# A helical minibinder against a T5 Orf172 domain protein

Let's begin with the starting design, a 71-residue minibinder of four helices, which sat with its second helix across the target, a bacterial Bacteriophage T5 Orf172 DNA-binding domain-containing protein.

Target sequence: MWRYGDAPDADLPPPRVDVVYYLRFDARVKIGTSARPRQRLAAIRHDELLAFEPGDRARERERHIRFAALREGGEWFRADRDLLSFVADLRGDTDPWHAYARWIGDAYRARG

Starting binder sequence: MSEREREIEREFERVFDRLLKRGSNEAIYFGLGWILNDGKEDGASDAELEAAFARFLARARANPKLAKYFY

Computed backbone of the complex, before any changes:
């Protein structure tokens, strides 16, 4: 049985799960990456967290290239129908924070 | 409610209390993942785990001090 604060972190450091995140602000979507999404999202103004997907800088670059025609500056893209549909498919029916928690649990379980 | 289900709720309650007292860091999400993994290994269905997590998120989002950690 696990208790918060009683995790066996002395022998088994927390798993690292990089995500690519999709944040909406007004009519724009930010596509970024982080190994510390809670801290990162707290620093970015946004109206809504649309989705997470597993991935690091390579995955982020892939998405930036895929939606390059929508780019409006930096990592911000126009909230176009195609991008929003893609993100909706990534999210599916699962809250992004629930999905992230599952990936953390899966990564811990994979280490044993 | 089964004993398994009660234990899962107690674990989420402990996370909720820790967030209120000490705030959030990335280790909280490690703990949330552990709860989901332990529940699955103890035989909880995906539906049971999803419902428990949804209740936790709803409580956290309703609390002005915690909502920021989840949106």
């Amino acid at each position: 049985m696990w208790r918060y604060g009683d995790a066996p972190d002395a022998d088994l450091p927390p798993p690292r799960v990089d995500v690519v995140y999709y944040l909406r602000f007004d009519a724009r979507v930010k596509i970024g990456t982080s190994a510390r999404p809670r801290q990162r999202l707290a620093a970015i103004r946004h109206d809504e967290l649309l989705a997470f997907e597993p991935g690091d800088r390579a995955r982020e670059r892939e998405r930036h290239i895929r939606f390059a025609a929508l780019r409006e500056g930096g990592e911000w893209f126009r909230a176009d129908r195609d991008l929003l549909s893609f993100v909706a498919d990534l999210r599916g029916d699962t809250d992004p924070w629930h999905a992230y928690a599952r990936w953390i649990g899966d990564a811990y379980r994979a280490r044993g | 409610m089964s004993e398994r289900e009660r234990e899962i709720e107690r674990e989420f309650e402990r996370v909720f209390d820790r967030l209120l007292k000490r705030g959030s860091n990335e280790a909280i999400y490690f703990g949330l993942g552990w709860i989901l993994n332990d529940g699955k290994e103890d035989g909880a269905s995906d539906a049971e785990l999803e419902a428990a997590f949804a209740r936790f998120l709803a409580r956290a989002r309703a609390n002005p001090k915690l909502a920021k950690y989840f949106y």

Every structure and binding outcome here was computed rather than measured.

On the binder's second helix, Glu26 and Tyr29 met the target's Arg38, Phe30 lay against target prolines 14 and 15, and Trp34, Leu36 and Asn37 followed the target helix that runs through Trp97 to Arg109. The binder's first helix covered the target's N-terminal loop, while its third and fourth gathered around target Asp95, Trp97 and His98.

## Along the target's C-terminal helix

The first variant changed the binder's Gly33 to Ala, and it ranked worse than the starting design. Gly33, in the second helix, only grazed the target's Ala101, Ile104 and Gly105. The variant could not be placed reliably, so we can only infer that even a methyl group crowded the two helices.

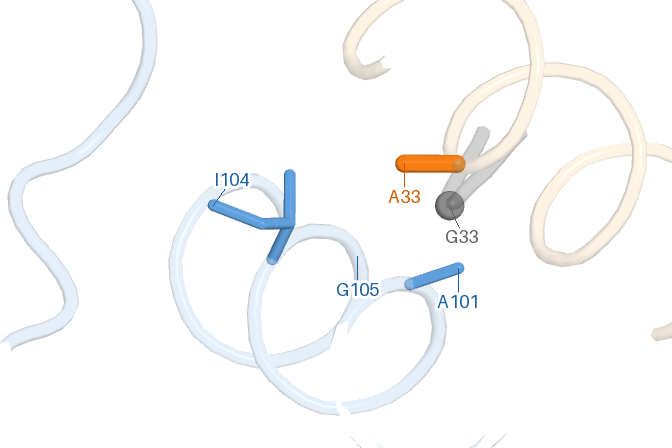
Gly33 to Ala beside target Ala101, Ile104 and Gly105, with the old residue in gray, the new in orange and the target's residues in blue. Only one of the repeated predictions is pictured each time, with dashes for its possible hydrogen bonds; some don't hold up in repeat predictions, and the text doesn't count them.

Changing Tyr71 to Ala, at the binder's tail, brought a large predicted loss. The tyrosine had only brushed the target's His46, Leu49 and Trp97, and the alanine variant had no dependable pose. Such light contacts don't explain the size of the loss.

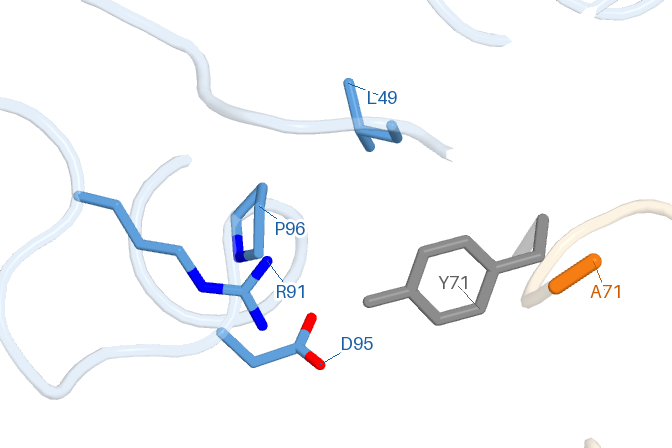
Tyr71 to Ala, laid onto the earlier pose, with target Leu49, Arg91, Asp95 and Pro96.

Phe53 to Trp, in the binder's third helix, was predicted to bind more weakly. Phenylalanine had rested against the target's Trp97, His98 and Ala101. Perhaps the larger ring fitted less comfortably, but its placement was too uncertain to say.

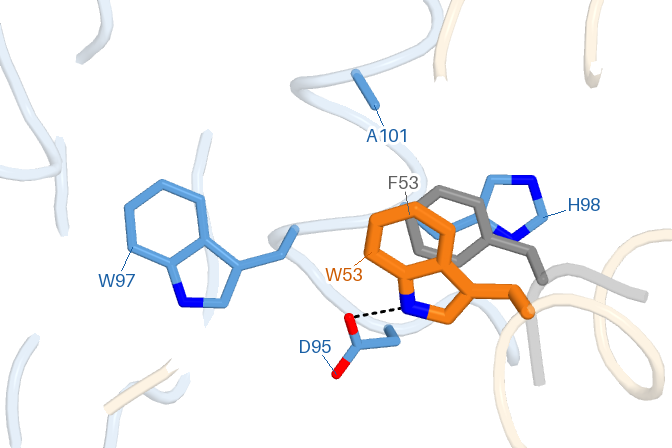
Phe53 to Trp with target Asp95, Trp97, His98 and Ala101.

Back in the second helix, Gly33 to Met ranked far worse. No trustworthy pose emerged. A long side chain would presumably need room that the close approach to target Ala101, Ile104 and Gly105 didn't offer.

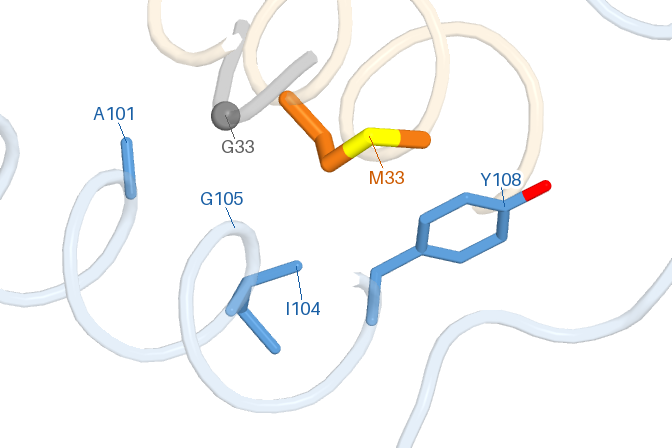
Gly33 to Met with target Ala101, Ile104, Gly105 and Tyr108.

With Gly33 to Asn, predicted binding was sharply reduced, and the pose was again uncertain. Both polar and hydrophobic replacements had now lost ground, which suggested that size mattered more than polarity.

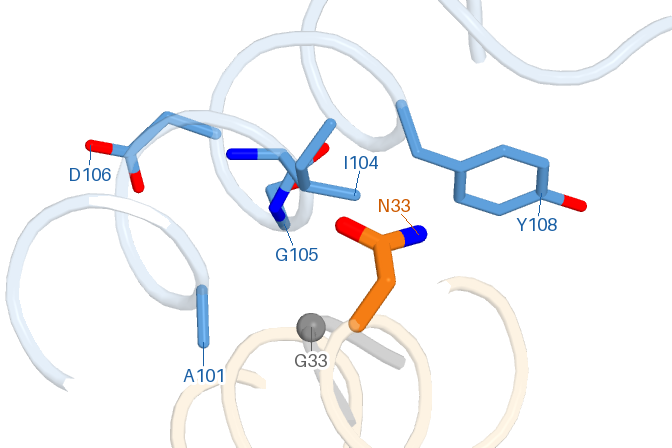
Gly33 to Asn, laid onto the earlier pose, with target Ala101, Ile104, Gly105 and Tyr108.

The next variant combined Gly33 to Asp, Ile35 to Thr and Glu50 to Asp, and it ranked far worse. Binder Ile35 had touched target Trp2, and binder Glu50 had touched target His98, but the new contacts could not be established. Crowding at position 33 was a plausible cause, though the three effects couldn't be separated.

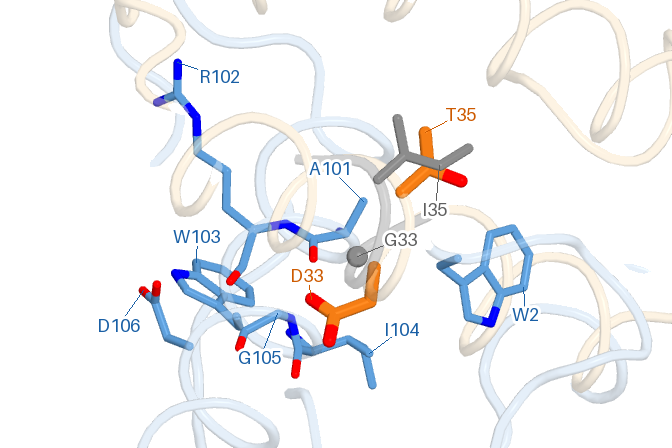
Gly33 to Asp and Ile35 to Thr, laid onto the earlier pose, with target Trp2 and Ala101 through Asp106.

Then came Asn37 to Lys, further along the second helix, which was predicted to bind far more tightly. Asparagine had reached only the target's Arg109, whereas lysine lay against Gly105 and Tyr108 as well. Lysine beside arginine may surprise you, but its long hydrocarbon stem can pack well, and that probably helped. Elsewhere, binder Tyr71 gained a hydrogen bond to the target backbone at His46, and binder Glu26 lost one at Arg38. This variant became the current lead.

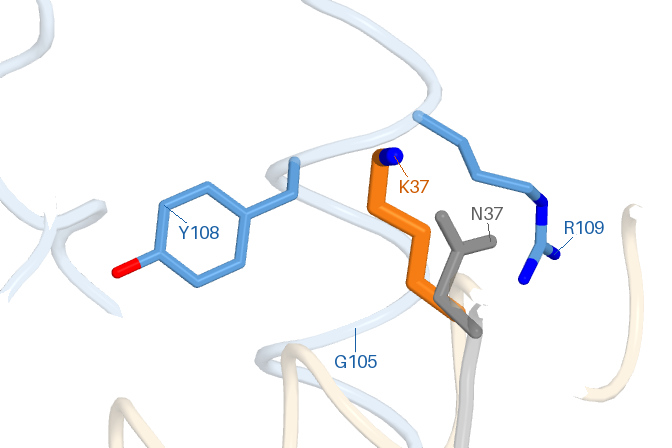
Asn37 to Lys with target Gly105, Tyr108 and Arg109.

## Around the target's Arg38, Arg102 and Asp95

On that background, Tyr29 to Glu, Glu50 to Asp and Tyr71 to Arg together improved predicted binding. Tyr29 had leaned on the target's Arg38, Trp97 and Tyr100. Glutamate instead formed a salt bridge with Arg38 and touched target Pro14 and Tyr100. Binder Asp50 kept the contact with target His98, adding a hydrogen bond to it and a salt bridge to target Arg102. Binder Arg71, like the tyrosine, hydrogen-bonded to target His46.

Pairing acids with the target's arginines made chemical sense, but no single change could take the credit. All three were carried forward.

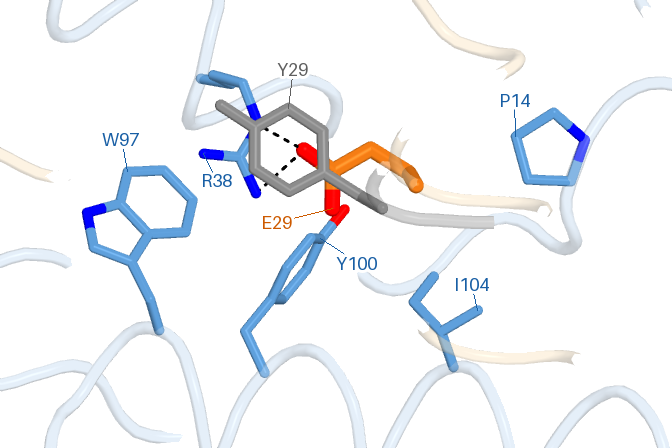
Tyr29 to Glu with target Pro14, Arg38, Trp97, Tyr100 and Ile104.

Ser24 to Gln, in the loop before the binder's second helix, ranked better than the current lead. Neither residue held a steady contact with the target, so the effect may have been indirect. Binder Glu26 gained packing and a hydrogen bond to the backbone at target Gln39, and binder Glu29 reached target Trp97, while binder Phe30 let go of target Pro8 and Leu12. Gln24 joined the current lead.

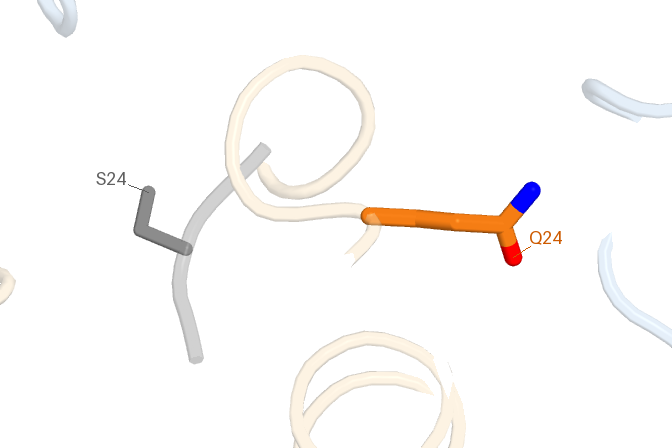
Ser24 to Gln, with the old binder laid onto the new pose and no target residue near enough to draw.

Leu57 to Lys, in the third helix, was predicted to bind far more weakly. Both side chains touched the target's Asp95, and lysine even added a salt bridge. However, binder Glu26 lost its hold on target Gln39, and the backbone of binder Arg71 lost a hydrogen bond to target Trp97. The new charge pair apparently didn't make up for the disturbance.

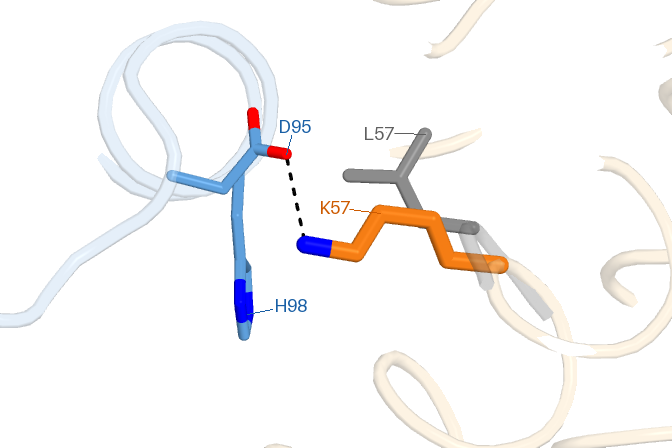
Leu57 to Lys with target Asp95 and His98.

## The target's proline loop and the neighboring helices

Phe30 to Ser, in the binder's second helix, gave a predicted loss. The ring had covered the target's Pro14, Pro15 and Ile104, while serine merely skimmed that region. Aromatic rings pack well against prolines, and a small polar side chain probably left that surface poorly covered.

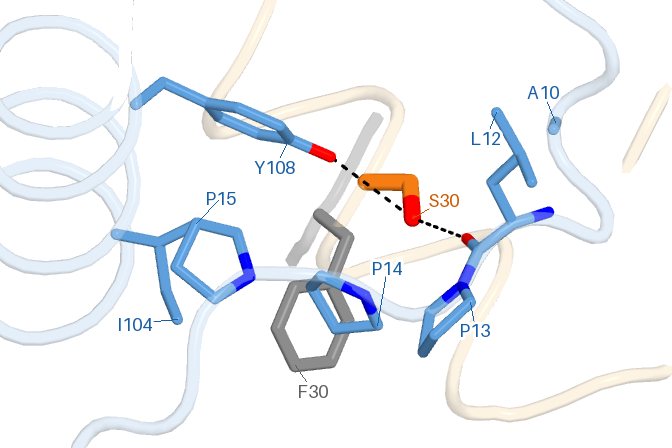
Phe30 to Ser with target Leu12, Pro14, Pro15, Ile104 and Tyr108.

One turn earlier, Glu26 to Leu reduced predicted binding. Leucine touched the target's Pro14 and Arg36 but gave up the hydrogen bond to its Gln39 backbone, and binder Glu29 came away from target Trp97 and Tyr100. Hydrophobic contact seemed a poor trade for that polar attachment.

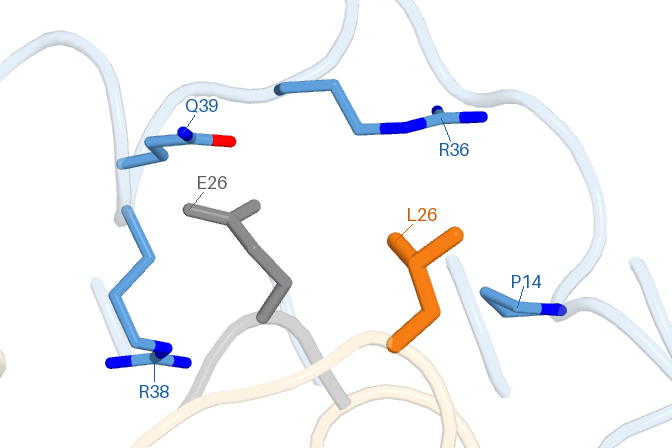
Glu26 to Leu with target Pro14, Arg36, Arg38 and Gln39.

Phe53 to Trp came up again, now on the current lead, and ranked worse. Tryptophan kept the contacts with target His98 and Ala101, and added packing on Trp97 and a hydrogen bond to Asp95. Yet binder Glu26 and Ile28 parted from target Gln39 and Arg38, so the bulkier ring may have unsettled another part of the interface.

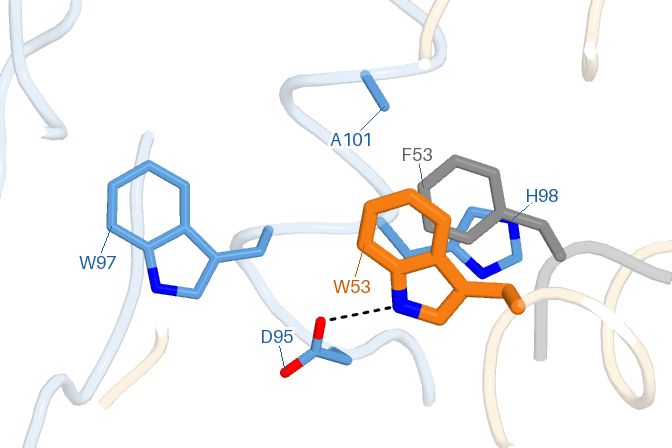
Phe53 to Trp among target Asp95, Trp97, His98 and Ala101.

Together, Glu26 to Asp, Gly33 to Leu and Phe53 to Met produced a large predicted loss. Asp26 traded target Gln39 for a salt bridge with Arg36, and Met53 kept phenylalanine's partners. The whole binder shifted, with Leu33 landing on target Pro14, Pro15 and Tyr108, and Glu29 losing its salt bridge to target Arg38. Bulk at position 33 could have forced that move, although this variant didn't isolate it.

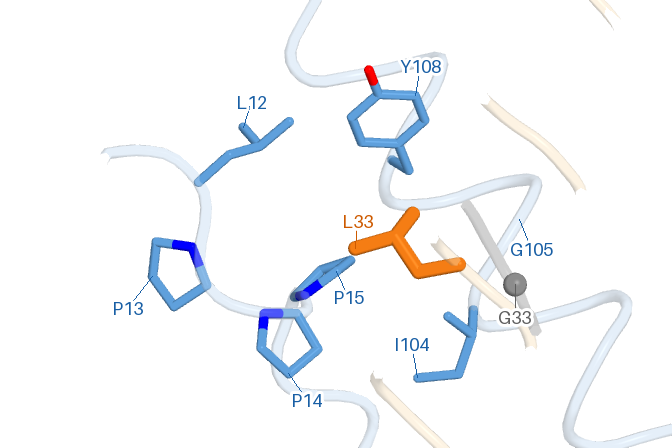
Gly33 to Leu with target Pro14, Pro15, Ile104, Gly105 and Tyr108.

## Around the target's Trp97

The binder's Leu57 to Phe ranked far worse. The ring extended leucine's contact with target Asp95 to Trp97 and His98, but binder Trp34 lost target Pro8. As with lysine, the hydrogen bond from binder Arg71's backbone to target Trp97 disappeared, hinting that leucine suited the local geometry better than either replacement.

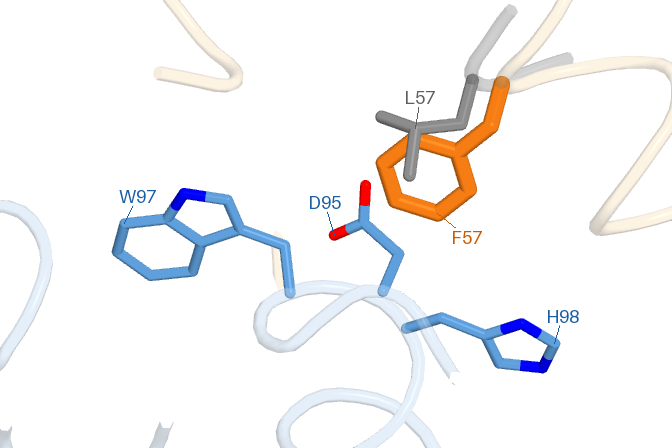
Leu57 to Phe with target Asp95, Trp97 and His98.

For Phe70 to Ala, in the binder's fourth helix, predicted binding was greatly reduced. Phenylalanine had packed against the target's Trp97, which alanine could hardly reach. Losing that aromatic contact was the likely cause, though binder Lys37 also slipped off target Gly105.

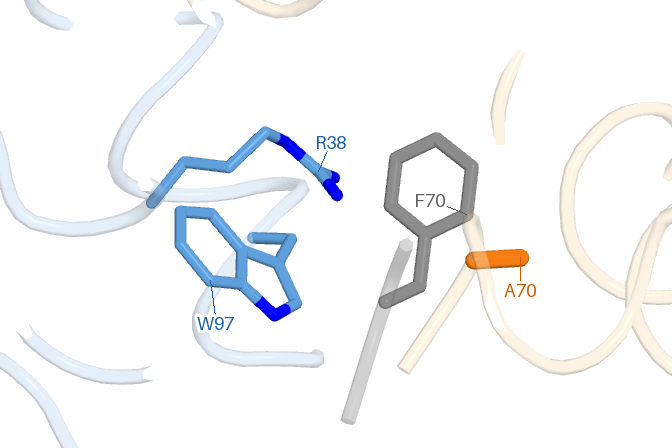
Phe70 to Ala with target Arg38 and Trp97.

## The target's loops at Tyr4 and His46

Arg18 to Ala, in the binder's first helix, left predicted binding essentially unchanged. Arginine had only grazed the target's Gly5, and alanine rested on its Tyr4. The long side chain seemed to contribute little, and the current lead stayed as it was.

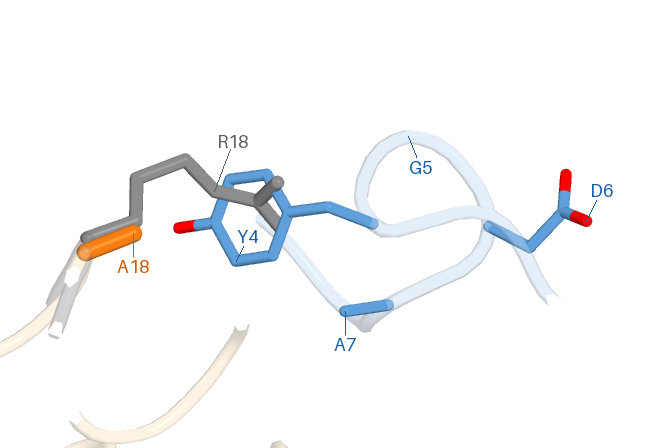
Arg18 to Ala with target Tyr4, Gly5, Asp6 and Ala7.

A variant with Arg18 to Ile, Glu26 to Trp and Arg71 to Phe was predicted to bind more weakly. Ile18 found no steady partner, and Trp26 lay on target Pro14 instead of bonding to Gln39. Phe71 touched target His46 and Asp47 but lacked arginine's hydrogen bonds to His46 and Trp97. Exchanging hydrogen bonds for packing may have hurt, but the blame couldn't be assigned to one change.

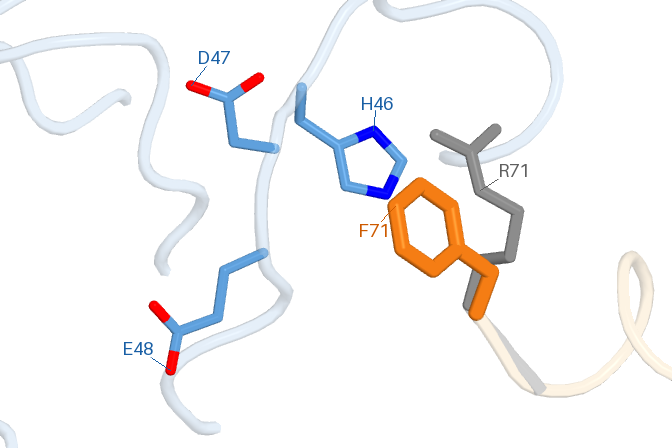
Arg71 to Phe with target His46, Asp47 and Glu48.

Glu29 to Asp, Gly33 to Tyr and Trp34 to Tyr, all in the binder's second helix, together ranked far worse. Asp29 kept the salt bridge to target Arg38 but no longer reached Trp97 or Tyr100. Tyr33 spread over target Pro14, Pro15, Ile104 and Tyr108. Tyr34 kept target Pro8, but exchanged Leu12 and Tyr108 for Tyr4 and a hydrogen bond to the Asp9 backbone. Crowding at position 33 was again one possible cause.

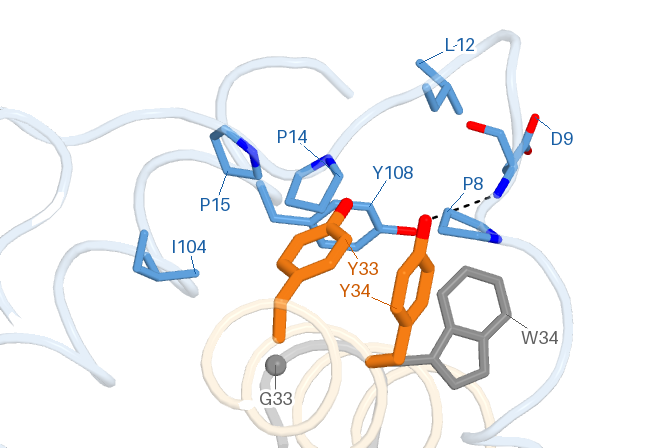
Trp34 to Tyr and Gly33 to Tyr, with the old binder laid onto the new pose, near target Pro8, Asp9, Pro14, Pro15 and Tyr108.

## The whole interface

The best design overall carried Ser24 to Gln, Tyr29 to Glu, Asn37 to Lys, Glu50 to Asp and Tyr71 to Arg. It ranked far better than the start, and its interface was predicted with confidence.

Final binder sequence: MSEREREIEREFERVFDRLLKRGQNEAIEFGLGWILKDGKEDGASDAELDAAFARFLARARANPKLAKYFR

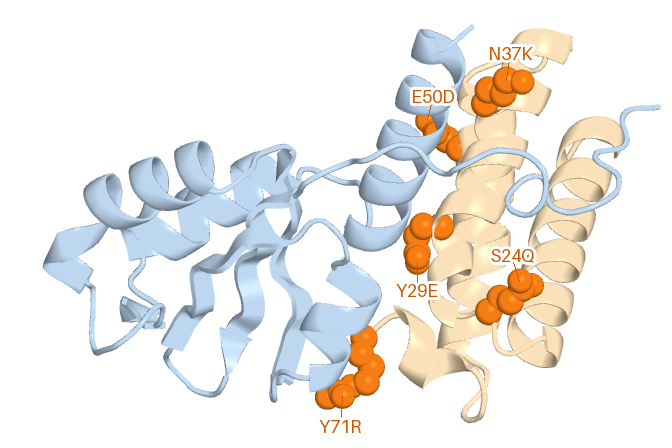
The final complex, with the target in pale blue, the binder in pale orange and side chains that differ from the start as orange spheres.

So what did this target want from a binder? On the binder's second helix, the predictions favored glycine at 33, where the target helix came close, an aromatic ring at 30 over the target's prolines, and lysine at 37 along target Gly105, Tyr108 and Arg109. Around the target's Trp97 and His98, they favored phenylalanine at binder positions 53 and 70, with leucine at 57.

Among polar residues, they favored binder Glu26, which reached the target's Gln39 backbone, and binder Gln24, whose benefit seemed indirect. Acids at 29 and 50, facing target Arg38 and Arg102, and a hydrogen-bonding arginine at 71 were supported only as a group.

The predictions argued against adding a side chain at 33, cutting 30, 70 or 71 down to a small residue, putting larger side chains at 53 or 57, and making 26 hydrophobic. Several variants added local contacts and still ranked worse, so judge each new contact alongside what happens across the rest of the interface.